A patch of protein surface that mixes greasy side chains with exposed backbone poses a double problem: a binder must cover the nonpolar groups while giving the polar ones hydrogen-bond partners. The site here, mostly loops, belongs to a 2Fe-2S ferredoxin from Candidatus Kryptonia. All structures are computed, and each effect on binding is a judgment from how a model rates the interface, not a measurement.

Target: MPVIDFAPLGVKIECEEGKTIFEVAKSNSIPIAESCNGDKICGHCRVQIIEGAENLSEPDFDEMKLMKEKNFSQDERLACAVKVYGDVRIKTSYW

Starting binder: SNYSLEEVKEMIARAMEEIAQFMSEELAKEYFKELEELSEEELEEIYEEAKEEVDPEDEEEFMKALLKNHMKIVLRKKAERN

Predicted complex (target, then binder):
Amino acid sequence: MPVIDFAPLGVKIECEEGKTIFEVAKSNSIPIAESCNGDKICGHCRVQIIEGAENLSEPDFDEMKLMKEKNFSQDERLACAVKVYGDVRIKTSYW
Amino acid sequence: SNYSLEEVKEMIARAMEEIAQFMSEELAKEYFKELEELSEEELEEIYEEAKEEVDPEDEEEFMKALLKNHMKIVLRKKAERN
Repeated sequence: MPVIDFAPLGVKIECEEGKTIFEVAKSNSIPIAESCNGDKICGHCRVQIIEGAENLSEPDFDEMKLMKEKNFSQDERLACAVKVYGDVRIKTSYW
Repeated sequence: SNYSLEEVKEMIARAMEEIAQFMSEELAKEYFKELEELSEEELEEIYEEAKEEVDPEDEEEFMKALLKNHMKIVLRKKAERN
């Protein structure tokens, strides 16, 4: 099972393949910014991928467009859209 | 700079308010409740760890470190309850 390492918080959570980072964080009471209305529109659920980016879903066109519009760095993803298929380590701007 | 533990608690509350608008209302309420319930010992731990990570004169970064360390305490307590 994939492991999401919320590195600055010192917490590792196992999850089923294909879960988004956001839903794993939320179901485990990990503070994470919510997306607006559940769509990939607002970009508030920004996370930085420290390790394991190759274990994440490829961004689709809508995801890439929003990340460009919101000036995401190359190592940043939308937690509400990105799905996990292997181990990954992440951080945010507030933890 | 030296902050009193009361001031540290207020700094955590201010940092928490900045991100609470983007969190679920239920989760934000939980983190504020946990903040109010911190012991002096826990608050001292949060403060001392933050001072090791960030220069207290960089107030914005120091407040973020305090908040992060508060979050670590909350998550630790939740893991212990399970």

The binder is a helical miniprotein of 82 residues. Each mutant is built from and compared with the reference, the best design so far.

We begin with M23→L + E30→L. The binder's loop residue M23 rests on target P31, while E30, in helix 2, grazes target S29. Predicted binding is stronger, and this mutant becomes the reference. L23 touches both P31 and I32 of the target, whereas L30 remains peripheral. Branched leucine may fit this nonpolar stretch better, though the pair cannot assign credit.

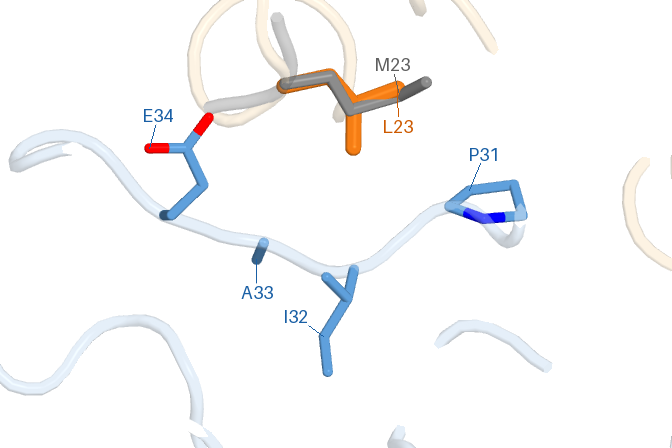
M23→L beside target P31, I32, A33 and E34, with the old side chain gray, the new one orange and the target blue. Here and below, any dashes link polar atoms that lie close in one sampled model; some don't hold up in repeat predictions, and the text doesn't count them.

L23→M alters only the leucine lying against target P31 and I32. By the model, this mutant is less likely to bind. Methionine merely brushes those residues and target E34, suggesting that leucine's compact shape matters beyond simple hydrophobicity.

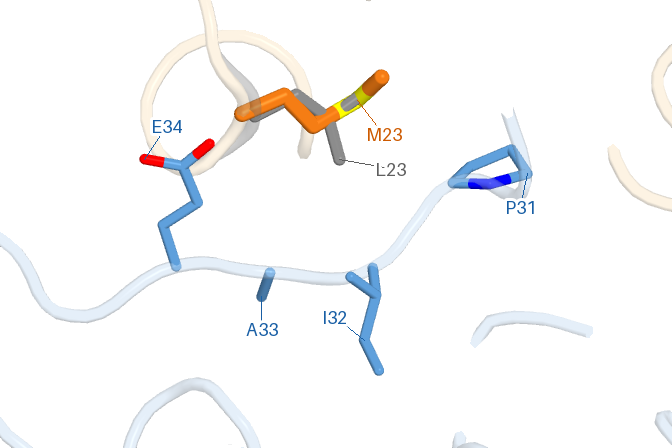
L23→M near target P31, I32, A33 and E34.

L27→G removes a helix 2 side chain that covers target S29 and P31. The change is predicted to be damaging. Glycine hardly reaches S29, and the interface shifts: binder I19 and F22 gain contacts around target P31, but F22 loses its backbone hydrogen bond to target E34, and binder Y31 and K78 lose packing. Bulk here probably steadies the pose.

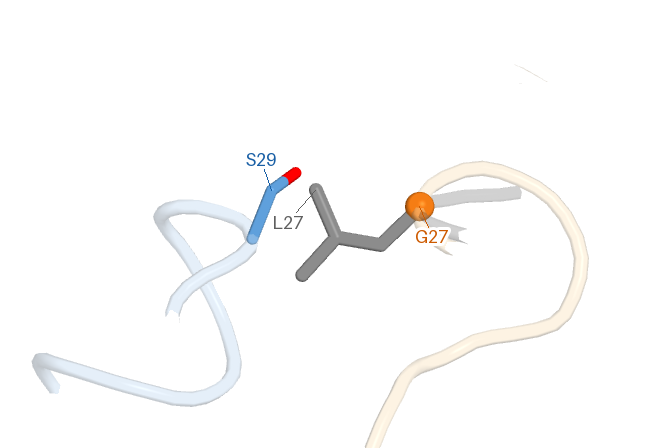
L27→G near target S29, with the old binder laid onto the new pose.

Consider I19→A + F22→Y + L30→G + Y31→F. I19 and L30 lightly touch target Y94 and S29, respectively. F22 lies on target A33 and H44, and Y31 meets target P31 while hydrogen-bonding to the S29 backbone. Predicted binding is far weaker. A19 and G30 make no lasting contact, Y22 misses H44, and F31 lacks the hydroxyl for the hydrogen bond. Binder M71 also leaves target L9 and W95. Any of these losses could contribute.

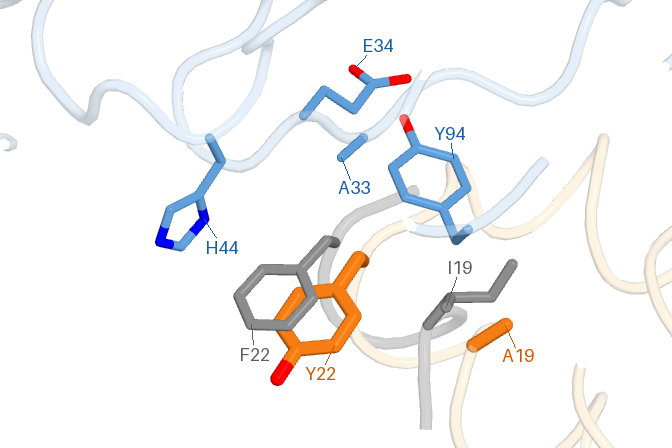
F22→Y and I19→A among target A33, E34, H44 and Y94.

L27→I swaps the leucine on target S29 and P31 for its isomer. This is predicted to be advantageous, and I27 enters the reference. It keeps both contacts and adds target K26. Branching nearer the backbone apparently suits this surface.

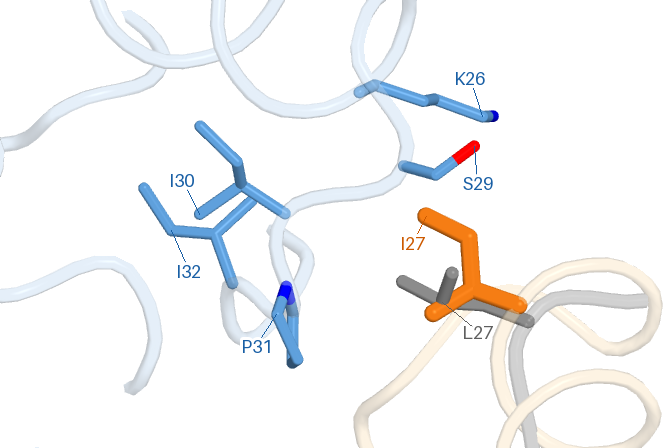
L27→I beside target K26, S29, I30, P31 and I32.

F22→T replaces the helix 1 ring that spans target A33 and H44. Predicted binding weakens. Threonine retains A33 and the backbone hydrogen bond to target E34, but seems too short to cover H44.

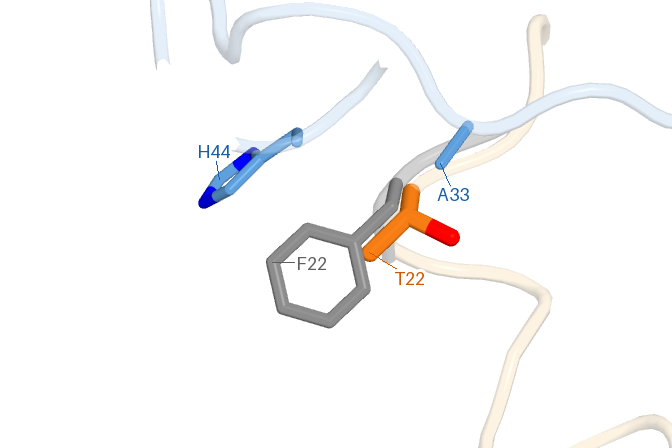
F22→T with target A33 and H44.

F22→Y + I27→R changes that same ring along with the isoleucine on target K26, S29 and P31. The model finds this mutant much less likely to bind. It cannot place the binder with confidence, so there are no contacts to interpret. Arginine beside the target's lysine could be unfavorable, but the added hydroxyl may also matter.

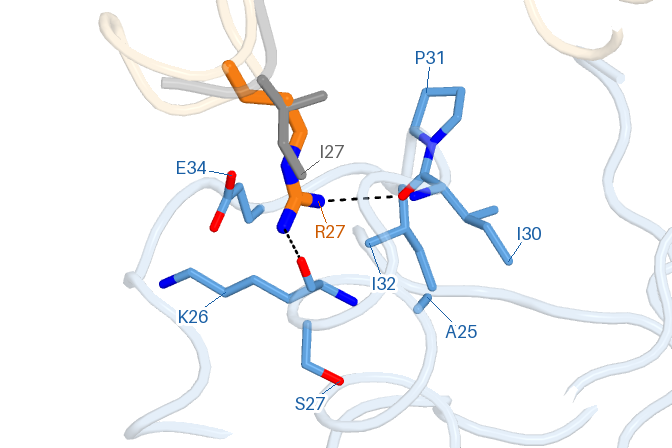
I27→R near target K26, I30, P31 and I32.

In N2→S + L23→M + I27→L + E30's return by L30→E, position 2 lies off the interface, L23 and I27 flank target P31, and L30 skims target S29. Predicted binding falls sharply. M23 holds only P31, L27 only S29, and S2 and E30 make no steady contact. Thinner coverage around the proline is the likely cost, consistent with the single changes at 23 and 27.

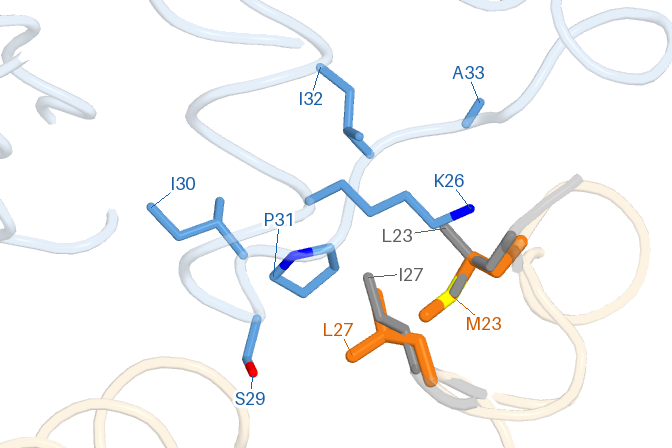
I27→L and L23→M along target K26, S29, P31 and I32.

K68→R + L75→F takes us to helix 4, where K68 leans on target W95 and L75 nestles among target L9, V11 and I30. The pair is predicted to be strongly damaging. Yet R68 adds target P8, F75 adds target S29, and binder K78 trades packing on S29 for a hydrogen bond. These contacts do not explain the result, though a rigid ring may fit poorly in leucine's place.

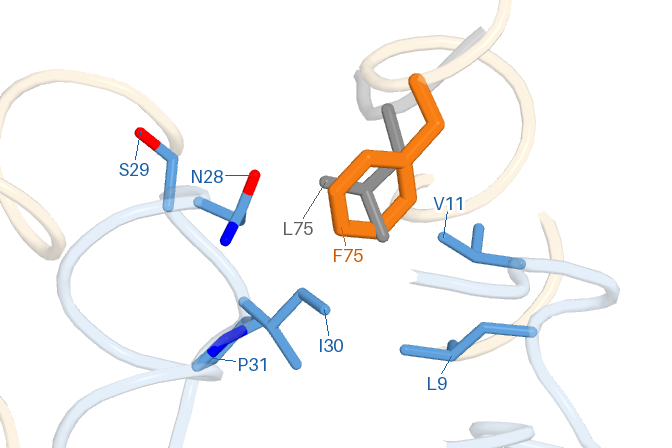
L75→F among target L9, V11, S29 and I30.

K72→R exchanges the helix 4 lysine touching target L9 for another cation. It is predicted to be tolerated, with essentially no difference, so the reference stands. Arginine touches the same leucine, presumably through a similar hydrocarbon stem.

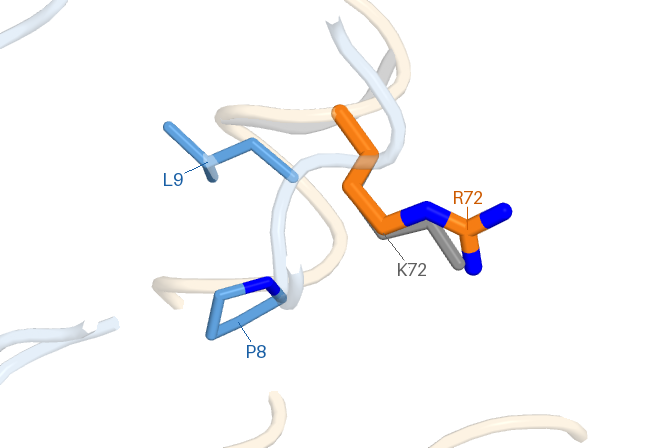
K72→R next to target P8 and L9.

F22→H + L23→P alters neighbors that cover target A33 and H44, and P31 and I32, respectively. Predicted binding is much weaker. H22 preserves the ring's contacts and adds a hydrogen bond to the target E34 backbone, but P23 makes only glancing contact. Lost packing, a constrained loop or a more polar ring could be responsible.

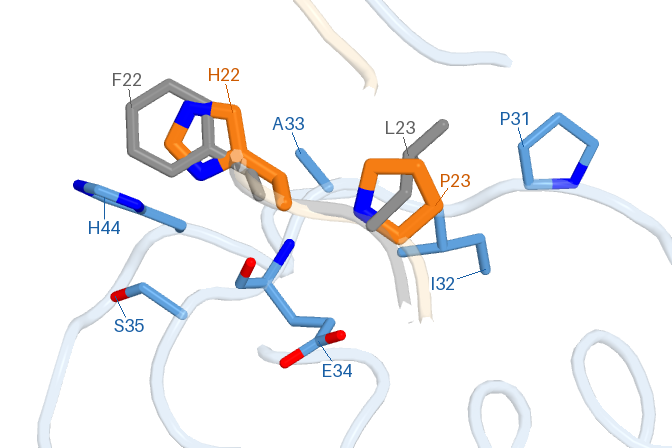
F22→H and L23→P facing target P31, I32, A33, E34 and H44.

In E26→K + K68→R + H70→M + K72→R, binder E26 and H70 have no steady target contact, while K68 and K72 touch target W95 and L9. This mutant is more likely to bind, by the model, and becomes the reference. R68 stays on W95, and R72 adds a hydrogen bond to the target P8 backbone. Binder K64 now meets target S93 and Y94, while positions 26 and 70 remain out of contact. Helix 4 may be better seated, but K72→R alone made no difference, and no single change can claim the gain.

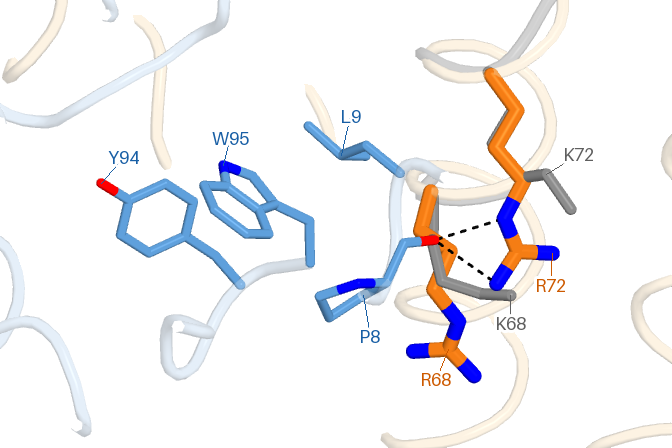
K68→R and K72→R with target P8, L9, Y94 and W95.

L23→F + R68→M replaces the leucine on target P31 and I32 and the arginine on target W95. Here the prediction is heavy damage. F23 extends to target A33 and Y94, and M68 to target P8, but binder I27 leaves target K26, and binder K64 loses its packing and backbone hydrogen bond with target S93. The ring may displace its neighbors, or the missing charge may matter.

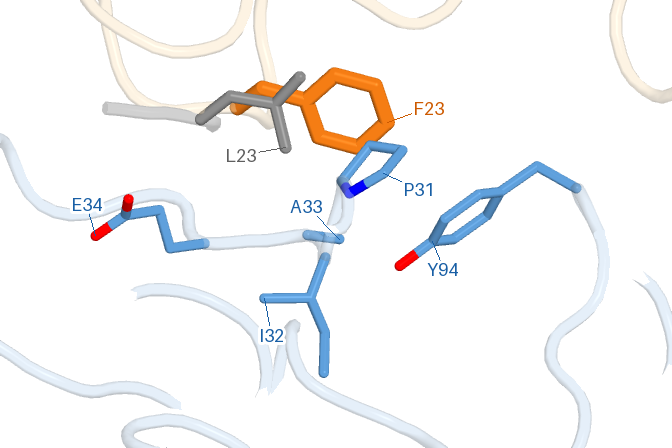
L23→F against target P31, I32, A33, E34 and Y94.

F22→I + L23→M + R68→K + K78→I involves the residues on target A33 and H44, P31 and I32, W95, and S29, in that order. Predicted binding declines. I22 keeps the ring's partners, M23 adds target Y94, K68 adds target P8, and I78 scarcely meets S29. Again the contacts with target K26 and S93 disappear. Methionine is a plausible contributor, given its earlier result alone.

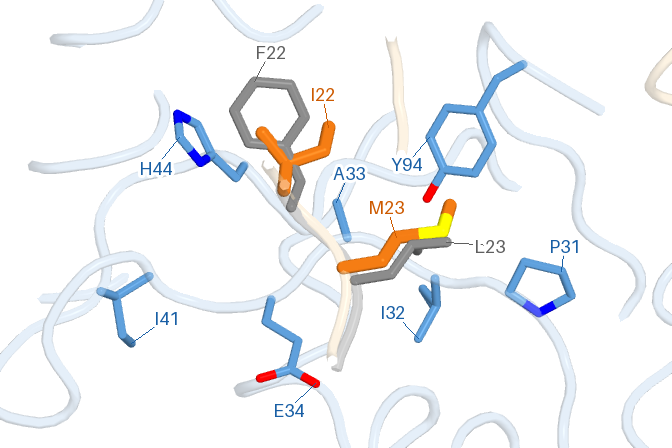
F22→I and L23→M near target P31, I32, A33, H44 and Y94.

L23→M + E44→R + R68→K + R72→K changes the leucine on target P31 and I32, a helix 3 glutamate away from the interface, and the arginines on target W95 and on P8 and L9. The model rates binding as less likely. M23 reaches target Y94, R44 stays clear, and both lysines touch P8, but the hydrogen bond to its backbone is gone. Binder K64 also releases target S93 and Y94. Looser anchoring of helix 4 may compound the methionine's cost.

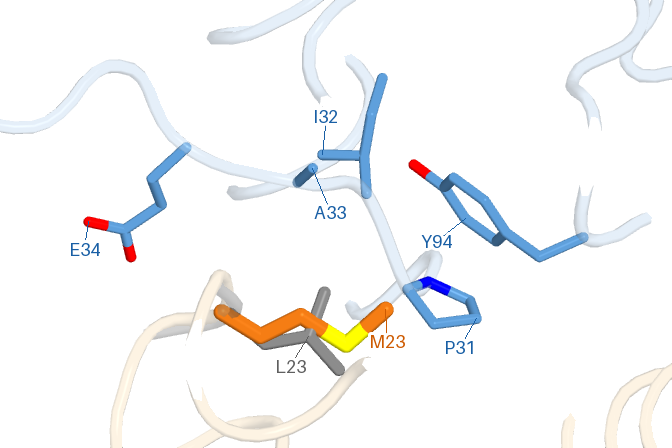
L23→M beside target P31, I32, A33, E34 and Y94.

E44→R + K78→I pairs that remote glutamate with the lysine resting on target S29. Predicted binding is about the same, and the reference is retained. R44 makes no steady contact, I78 only grazes S29, and binder I27 slips off target K26. Neither of these peripheral contacts appears essential.

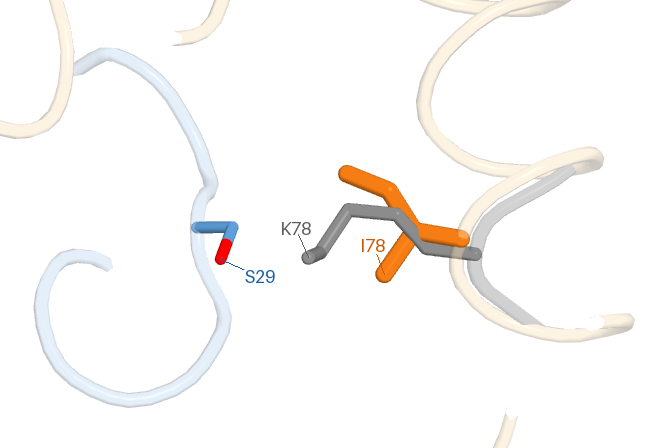
K78→I near target S29.

The best design overall carries M23→L + E26→K + L27→I + E30→L + K68→R + H70→M + K72→R. Its interface is modelled with confidence, and it is predicted to be far more likely to bind than the start.

Final binder: SNYSLEEVKEMIARAMEEIAQFLSEKIAKLYFKELEELSEEELEEIYEEAKEEVDPEDEEEFMKALLRNMMRIVLRKKAERN

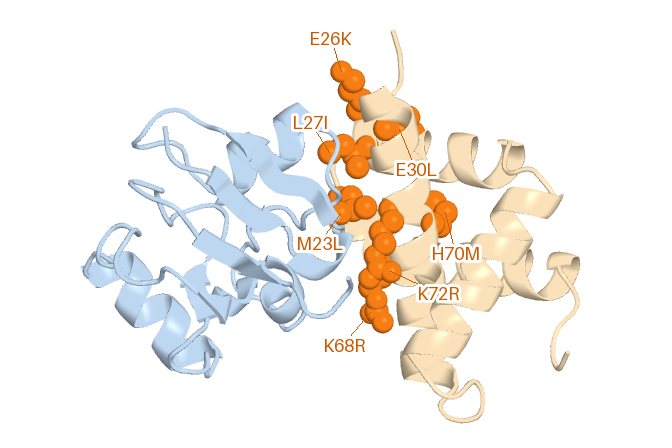
The final complex, with the target pale blue, the binder pale orange and side chains that differ from the start as orange spheres.

For this target, the predictions favor close nonpolar coverage around its P31. Single changes support leucine at binder position 23, isoleucine at 27, and phenylalanine over threonine at 22, facing target A33 and H44. Binder I19, M71 and L75 extend the nonpolar surface to target Y94, W95, L9, V11 and I30. Hydrogen bonds complement it: from the backbones of binder F22 and S24 to target E34, and from binder Y31, K64 and R72 to the target backbone. Arginines at 68 and 72 are favored only as part of a group, while 44 and 78 appear permissive.

The predictions argue against methionine at 23, glycine at 27 and threonine at 22. Tyrosine or histidine at 22, proline at 23, arginine at 27 and phenylalanine at 23 or 75 are suspect, though tested only in combination. Extra contacts alone do not ensure stronger predicted binding, so side chains are best chosen for their shape.